Fitting a nanobody to an acyl carrier protein

A surface that mixes carboxylates with exposed hydrocarbon poses an awkward chemical problem. Covering the hydrophobic side chains can drive binding, but it also strips water from neighboring acids, which then need new polar partners. The target here, an acyl carrier protein from Actinomycetes, presented such a surface on a mostly helical site.

Target sequence: MFDELKQILVTSFQADPTEVTPDARLQDLGLDSLDMVELSLVLKSEWGVAISDDELIEYQQVGAVVAAVESRTARL

Starting nanobody sequence: DVQLVESGGGLVQAGGSLRLSCAASGFTFSDYNMYWGRQAPGKGREWVSGIIWNGDVTAYASSVKGRFTISRDNAKNTLYLQMNNLKPEDTALYYCVKTNRAYGKPYPPGGSRYYWGQGTQVTVSS

In silico complex, binder last:
Amino acid sequence: MFDELKQILVTSFQADPTEVTPDARLQDLGLDSLDMVELSLVLKSEWGVAISDDELIEYQQVGAVVAAVESRTARL
Amino acid sequence: DVQLVESGGGLVQAGGSLRLSCAASGFTFSDYNMYWGRQAPGKGREWVSGIIWNGDVTAYASSVKGRFTISRDNAKNTLYLQMNNLKPEDTALYYCVKTNRAYGKPYPPGGSRYYWGQGTQVTVSS
């Protein structure tokens, strides 16, 4: 799930791939409040995972977001 | 040229309703996620609601959830915001906002990720 979230951050939000680590903060990767909404929509539309923009702002770190996604998805 | 033309704003009493429209042109509307943003007097811009390219997934700011409904009509290239139970704190310039990437594609190199329209004024009196 981390590599898949990294791919989204790099391709859809122009994050530097060398800076996307589990400890990296979404804001430090260049995401603002509207980007958090767009990410929320992408996660729900592509993975069926309901994570709000408020939750993304609260978690901040890529690894925390991955953990939340994995806890809320039925992975195959 | 990308154009977003908002309309439907006006003066309304608290508890009232308004429906905003955004006529889009200059791009393939059905390929893009769309948003409504707003800016209250003396404040920064904030997001209000978002909707994915095909309309199946929506998001709302907590301050408007349950009162506002975003929708889109891809056949008419139009984005809507139905605003019910309006409050004085909803007073703002409301913007139609387009992402600058098509669904499933990366952002183009260089430039802003979002395009904001000129806005339509909503004023809610007590």

Residues are numbered sequentially along each chain, without an antibody numbering scheme. All structures and binding effects came from computer models and their evaluation, with nothing measured.

At the start, the nanobody's Tyr35 and Tyr114 and framework Trp47 covered a target patch formed by Leu34, Val37 and Leu41. Its CDR2 loop lay near the target's Lys44 and Ser45, while CDR3 arginines 101 and 113 paired with the target's Glu38 and Asp35, respectively. Each variant was compared with the parent, meaning the best design up to that point.

1. Changing proline 106 to isoleucine and tyrosine 114 to aspartate, both in CDR3, lowered predicted affinity. Pro106 had only grazed the target's Thr11, whereas Tyr114 had packed against Leu34 and Asp35 and hydrogen-bonded to the latter. The variant could not be placed reliably. An aspartate facing Asp35 might be repelled, but the two substitutions were not separated.

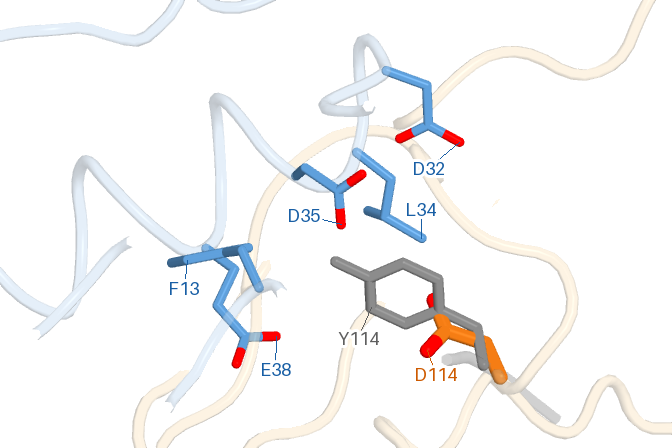
Tyrosine 114 to aspartate, overlaid on the parent's pose, with the old side chain gray, the new one orange and target residues including Leu34 and Asp35 blue. Dashes in these pictures mark polar contacts in a single prediction; a bond that most other predictions lack is treated as absent in the text.

2. Arginine 101 to histidine, in CDR3, left predicted affinity about the same. Histidine kept the packing against the target's Ser12 but lost the salt bridge to Glu38, suggesting that this charge pair contributed little. The parent was retained.

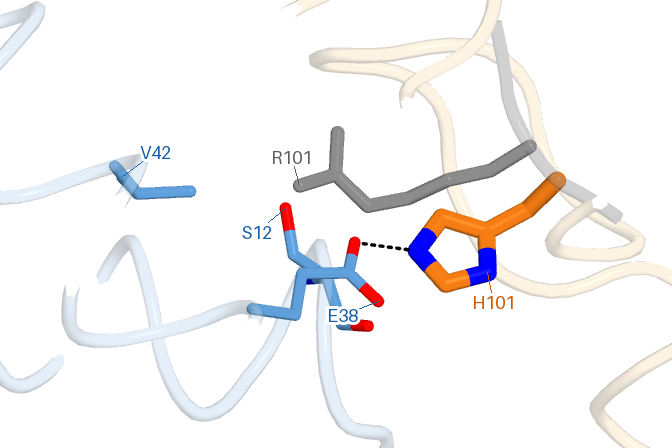
Arginine 101 to histidine, with the target's Ser12, Glu38 and Val42.

3. The calculation was essentially indifferent to proline 108 to arginine. This CDR3 proline's backbone had hydrogen-bonded to the target's Gln14, while arginine found no lasting partner. That bond appeared dispensable, and the parent stayed.

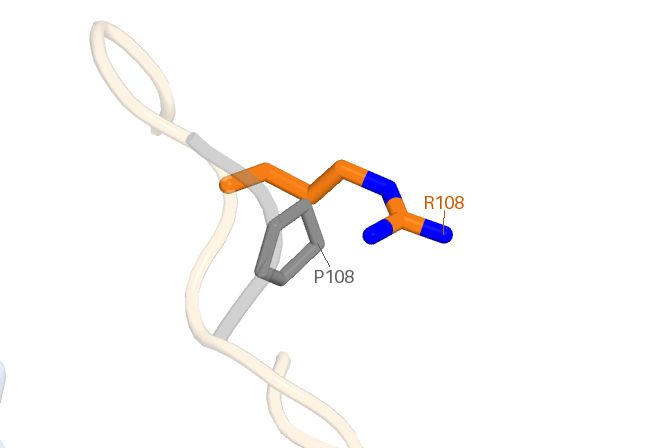
Proline 108 to arginine, with no target residue near enough to show.

4. Threonine 99 to serine together with tyrosine 107 to proline, both in CDR3, was favored by the calculation. Thr99 had scarcely reached the target's Glu38, but serine hydrogen-bonded to it. Tyr107 had rested on the target's Ser12 and Gln14, while proline just brushed Thr11. The nanobody's Arg101 traded its Glu38 salt bridge for packing on Val42, and Tyr114 gained contact with Glu38. A better-placed hydroxyl or a stiffer loop could have helped, and both substitutions were carried forward.

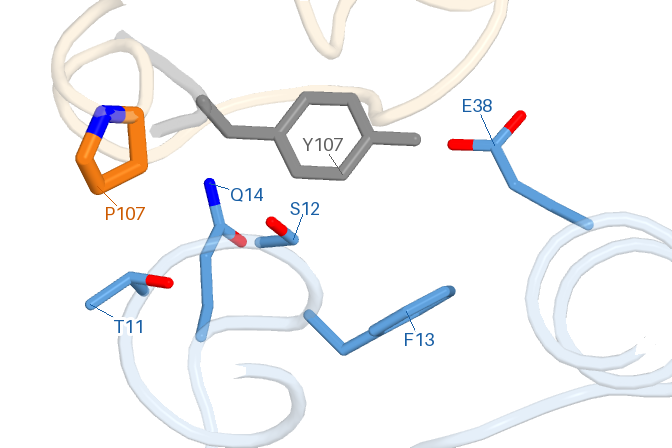
Tyrosine 107 to proline, with target residues including Thr11, Ser12 and Gln14.

5. Predicted affinity rose with isoleucine 52 to asparagine in CDR2. Isoleucine had packed against the target's Leu41 and Ser45, which asparagine hardly touched. However, the nanobody's Asn33 now hydrogen-bonded to Glu38 and packed on Leu41, and Trp47 reached the target's Ser33. Removing the branched side chain may have let these residues settle closer. This became the parent.

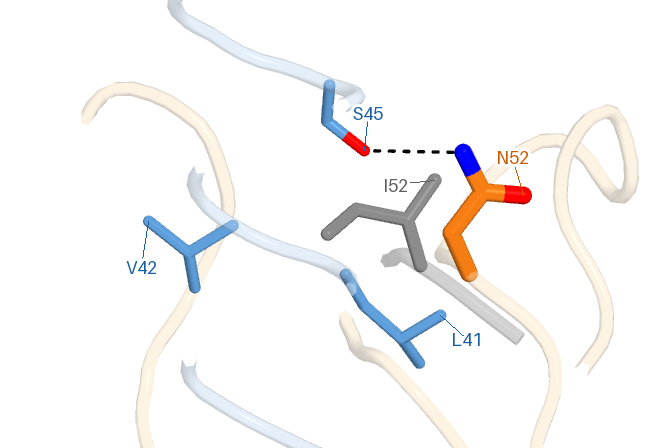
Isoleucine 52 to asparagine, with the target's Leu41, Val42 and Ser45.

6. Valine 57 to isoleucine, also in CDR2, was favored by the calculation. Isoleucine kept valine's contacts with the target's Leu41 and Lys44 and extended to Ser45, so the extra carbon probably improved the fit along the helix. The backbone of the nanobody's Gly104 also gained a hydrogen bond to the target's Glu46. The substitution was kept.

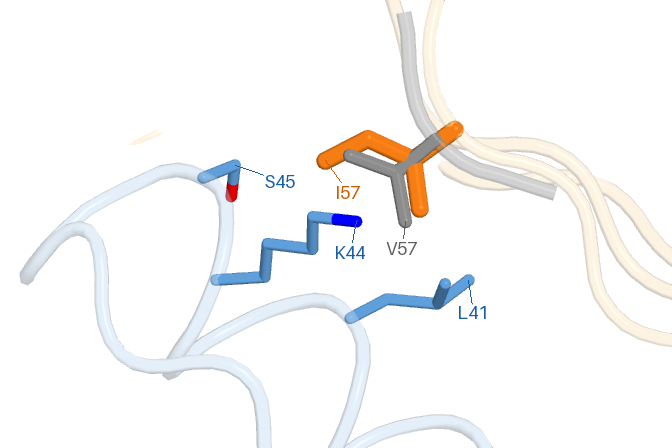
Valine 57 to isoleucine, with the target's Leu41, Lys44 and Ser45.

7. Arginine 101 to tyrosine gave lower predicted affinity. In this parent, arginine hydrogen-bonded to the target's Ser12, packed on Val42 and formed a salt bridge with Glu46. Tyrosine offered only packing, on Ser12 and Val42, and the nanobody's Gly104 lost its bond to Glu46. The positive charge seemed more useful now that it faced Glu46, and arginine stayed.

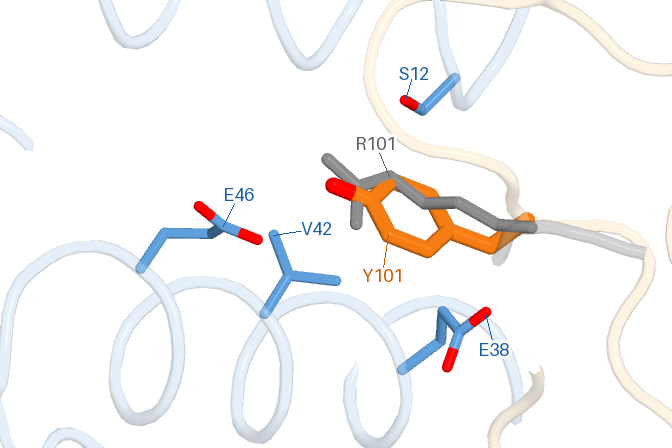
Arginine 101 to tyrosine, with the target's Ser12, Glu38, Val42 and Glu46.

8. The calculation disfavored tyrosine 35 to histidine in CDR1. Histidine preserved the packing on the target's Leu34, Val37 and Glu38 and the hydrogen bond to Glu38, but fell short of Leu41. The nanobody's Trp47 and Ile57 also shed contacts, although Asn33 gained packing on Glu38. The smaller, more polar ring probably covered the hydrophobic patch less well.

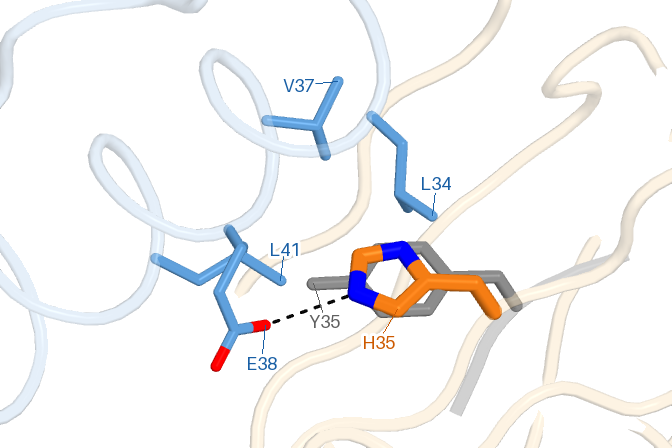
Tyrosine 35 to histidine, with the target's Leu34, Val37, Glu38 and Leu41.

9. With arginine 113 to histidine in CDR3, predicted affinity fell sharply. Arginine had formed a salt bridge with the target's Asp35, hydrogen-bonded to Gln14 and the backbones of Phe13 and Gly30, and packed on Phe13 and Gln14. Histidine kept only the Gln14 hydrogen bond. The nanobody's Arg101 also swung from Glu46 back to Glu38, and Gly104 released Glu46. A short, mostly neutral ring apparently could not replace arginine's reach and multiple hydrogen-bond donors.

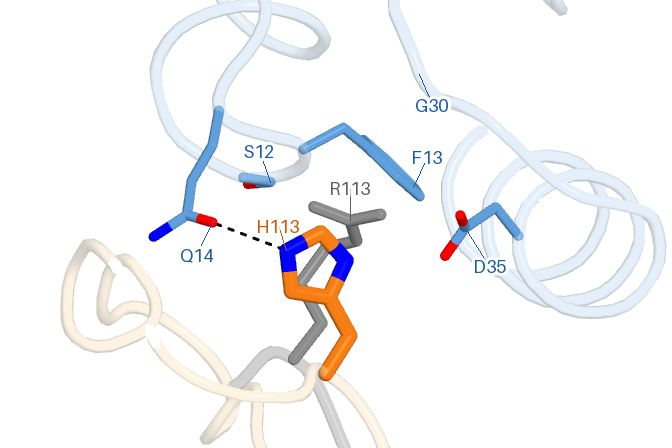
Arginine 113 to histidine, with target residues including Phe13, Gln14, Gly30 and Asp35.

10. Tryptophan 53 to tyrosine in CDR2 raised predicted affinity. Both rings merely skimmed the target's Ser45. The nanobody's Asn52 gained a hydrogen bond to that serine, while Pro106 lost its packing on Thr11. These small shifts did not clearly explain the gain, but the variant became the parent.

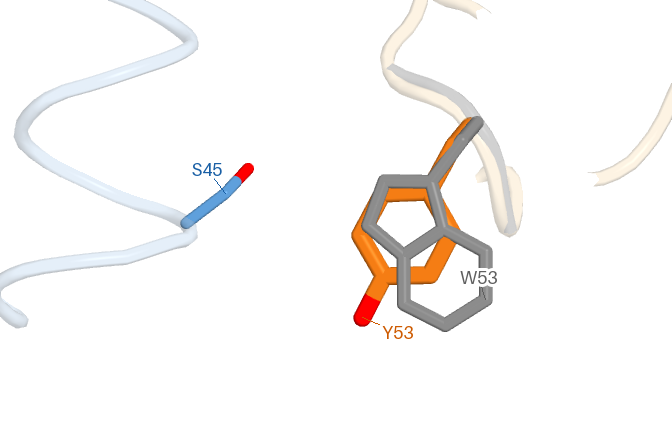
Tryptophan 53 to tyrosine, with the target's Ser45.

11. Glycine 110 to serine in CDR3 was disfavored by the calculation. Neither residue made more than glancing contact with the target's Gln14, but the nanobody's Gly104 lost its bond to Glu46. Glycine may have permitted a loop shape that serine adopted less readily, and it was retained.

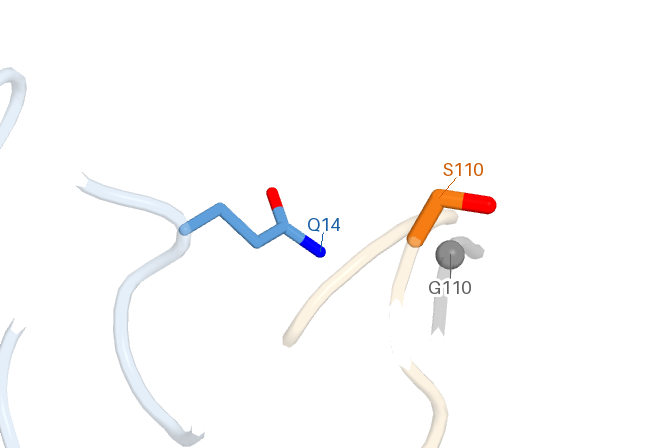
Glycine 110 to serine, with the target's Gln14.

12. Tyrosine 53 to serine made no appreciable difference to predicted affinity, so the parent stood. The faint contact with the target's Ser45 disappeared, as did the hydrogen bond from the nanobody's Asn52. Neither the ring nor that bond seemed essential, hinting that the earlier gain at this position came from removing tryptophan's bulk.

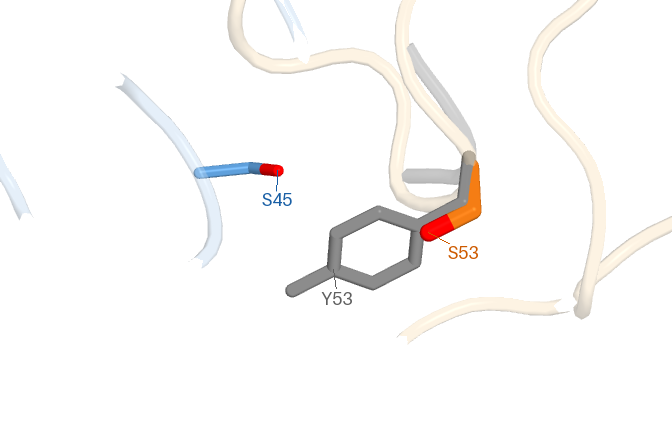
Tyrosine 53 to serine, with the target's Ser45.

13. Combining arginine 101 to histidine with proline 107 to serine made predicted affinity much lower. Histidine still hydrogen-bonded to the target's Ser12 but lost Val42 and the Glu46 salt bridge, and the nanobody's Gly104 also let go of Glu46. Where proline had packed on the target's Thr11 and Ser12, serine hydrogen-bonded to their backbones, and the nanobody's Pro108 gained a backbone bond to Gln14. These additions apparently did not compensate, though neither substitution could be blamed alone.

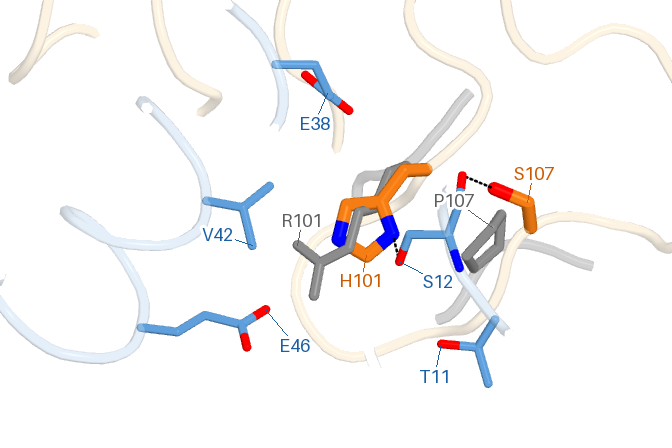
Arginine 101 to histidine and proline 107 to serine, with target residues including Thr11, Ser12 and Glu46.

14. The calculation strongly disfavored serine 99 to asparagine. Serine had hydrogen-bonded to the target's Glu38, while the variant yielded no dependable binding geometry. Asparagine can also donate hydrogen bonds, so its larger size at the base of CDR3 was a plausible cause.

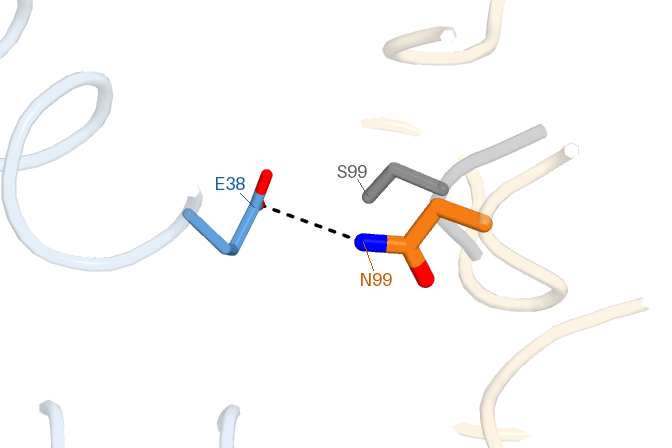
Serine 99 to asparagine, with the target's Glu38.

15. Asparagine 33 to histidine in CDR1 reduced predicted affinity. Histidine still packed against the target's Leu41 but lacked asparagine's hydrogen bond to Glu38. Covering the leucine was probably insufficient without also satisfying the nearby carboxylate.

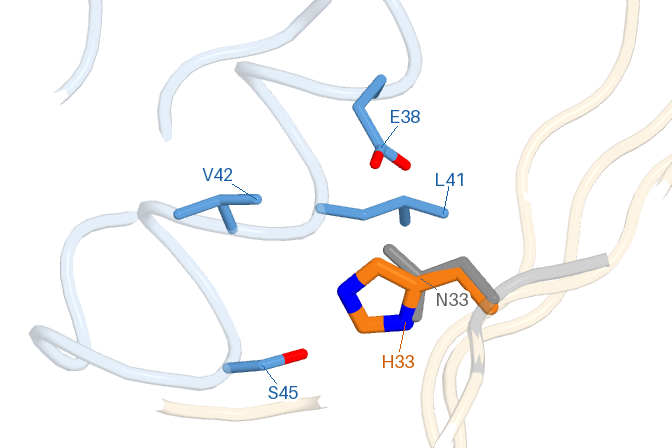
Asparagine 33 to histidine, with target residues including Glu38 and Leu41.

16. Arginine 101 to tyrosine, now in the parent carrying Tyr53, was strongly disfavored by the calculation. Tyrosine packed on the target's Ser12 and Val42 and hydrogen-bonded to Glu46, but the salt bridge and the Ser12 hydrogen bond were gone. The nanobody's Asn52 and Tyr103 lost contacts with Ser45, and Gly104 with Glu46. A neutral hydroxyl seemed a poor replacement for the charge.

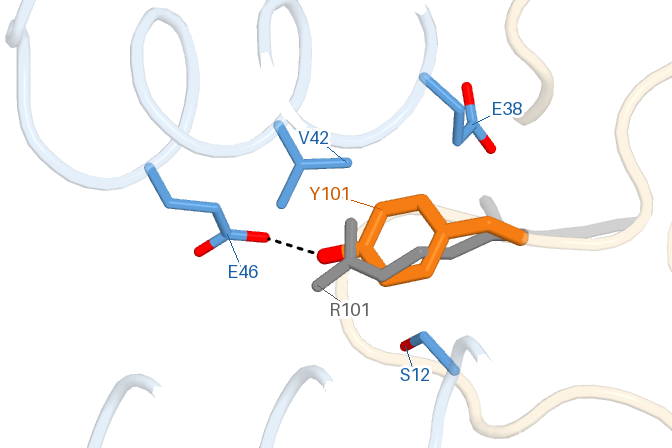
Arginine 101 to tyrosine, with the target's Ser12, Glu38, Val42 and Glu46.

17. Predicted affinity was lower for tyrosine 103 to proline in CDR3. Tyrosine had lain against the target's Ser45 and Glu46, whereas proline only grazed Glu46. The nanobody's Asn52 and Gly104 lost their hydrogen bonds to these residues, despite new packing by Arg101 and Pro106 elsewhere. Both the missing ring and a constrained backbone could have contributed.

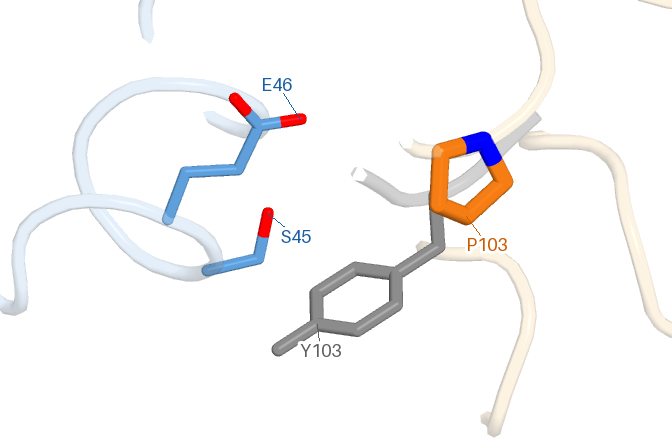
Tyrosine 103 to proline, with the target's Ser45 and Glu46.

18. Arginine 113 to proline caused a large drop in predicted affinity. Proline, which has neither charge nor a hydrogen-bond donor, kept none of the contacts with the target's Phe13, Gln14, Gly30 and Asp35. The nanobody's Arg101 picked up a salt bridge to Asp35 but lost its bond to Ser12, and Trp47 and Asn52 also lost contacts. Pairing Asp35 from elsewhere apparently could not replace the whole network.

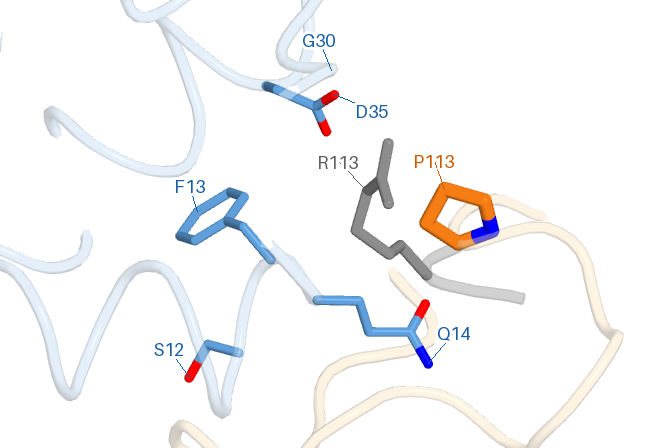
Arginine 113 to proline, with target residues including Phe13, Gln14, Gly30 and Asp35.

19. Asparagine 33 to arginine with tyrosine 35 to histidine was heavily disfavored by the calculation. Both original CDR1 residues had hydrogen-bonded to the target's Glu38 and packed on Leu41, and the variant had no trustworthy pose. His35 alone had been unfavorable in an earlier parent, and a long arginine may have added crowding, though it was never tested separately.

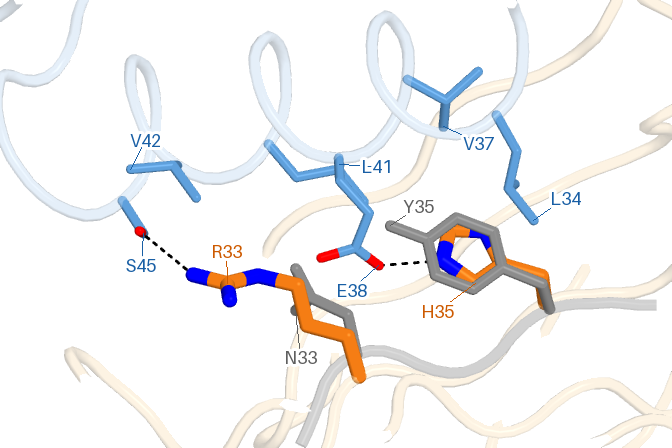
Asparagine 33 to arginine and tyrosine 35 to histidine, with target residues including Val37, Glu38 and Leu41.

The best design overall was variant 10, carrying Asn52, Tyr53, Ile57, Ser99 and Pro107. Its predicted affinity was much higher than that of the starting nanobody, although confidence in the modelled interface was only moderate.

Final nanobody sequence: DVQLVESGGGLVQAGGSLRLSCAASGFTFSDYNMYWGRQAPGKGREWVSGINYNGDITAYASSVKGRFTISRDNAKNTLYLQMNNLKPEDTALYYCVKSNRAYGKPPPPGGSRYYWGQGTQVTVSS

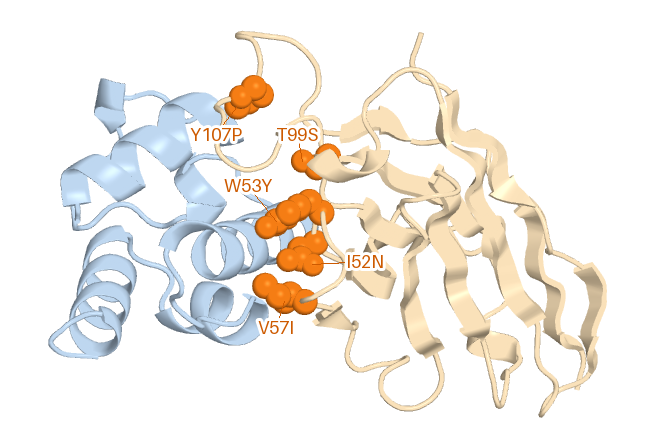
The final complex, with the target pale blue, the nanobody pale orange and the side chains that differ from the start as orange spheres.

The predictions favored a binder that covered the hydrophobic patch while giving each neighboring acid a partner. Over the target's Leu34, Val37 and Leu41, that meant aromatic rings at binder positions 35, 47 and 114, with isoleucine at 57 on the edge. The target's Glu38 was best served by neutral donors: the binder's Tyr35 and the compact Asn33 and Ser99. Arginine was preferred at binder position 113, joining the target's Asp35 to its nearby loops, and at 101 once that residue faced Glu46. Near the target's Ser45, the calculation preferred asparagine to isoleucine at binder position 52, tyrosine or serine to tryptophan at 53, and tyrosine to proline at 103.

The changes to avoid, on these predictions, were removing either arginine from that final arrangement, enlarging positions 33 or 99, shrinking the ring at 35, and disturbing CDR3 at Tyr103 or Gly110, where substitutions came with loss of the backbone bond to the target's Glu46.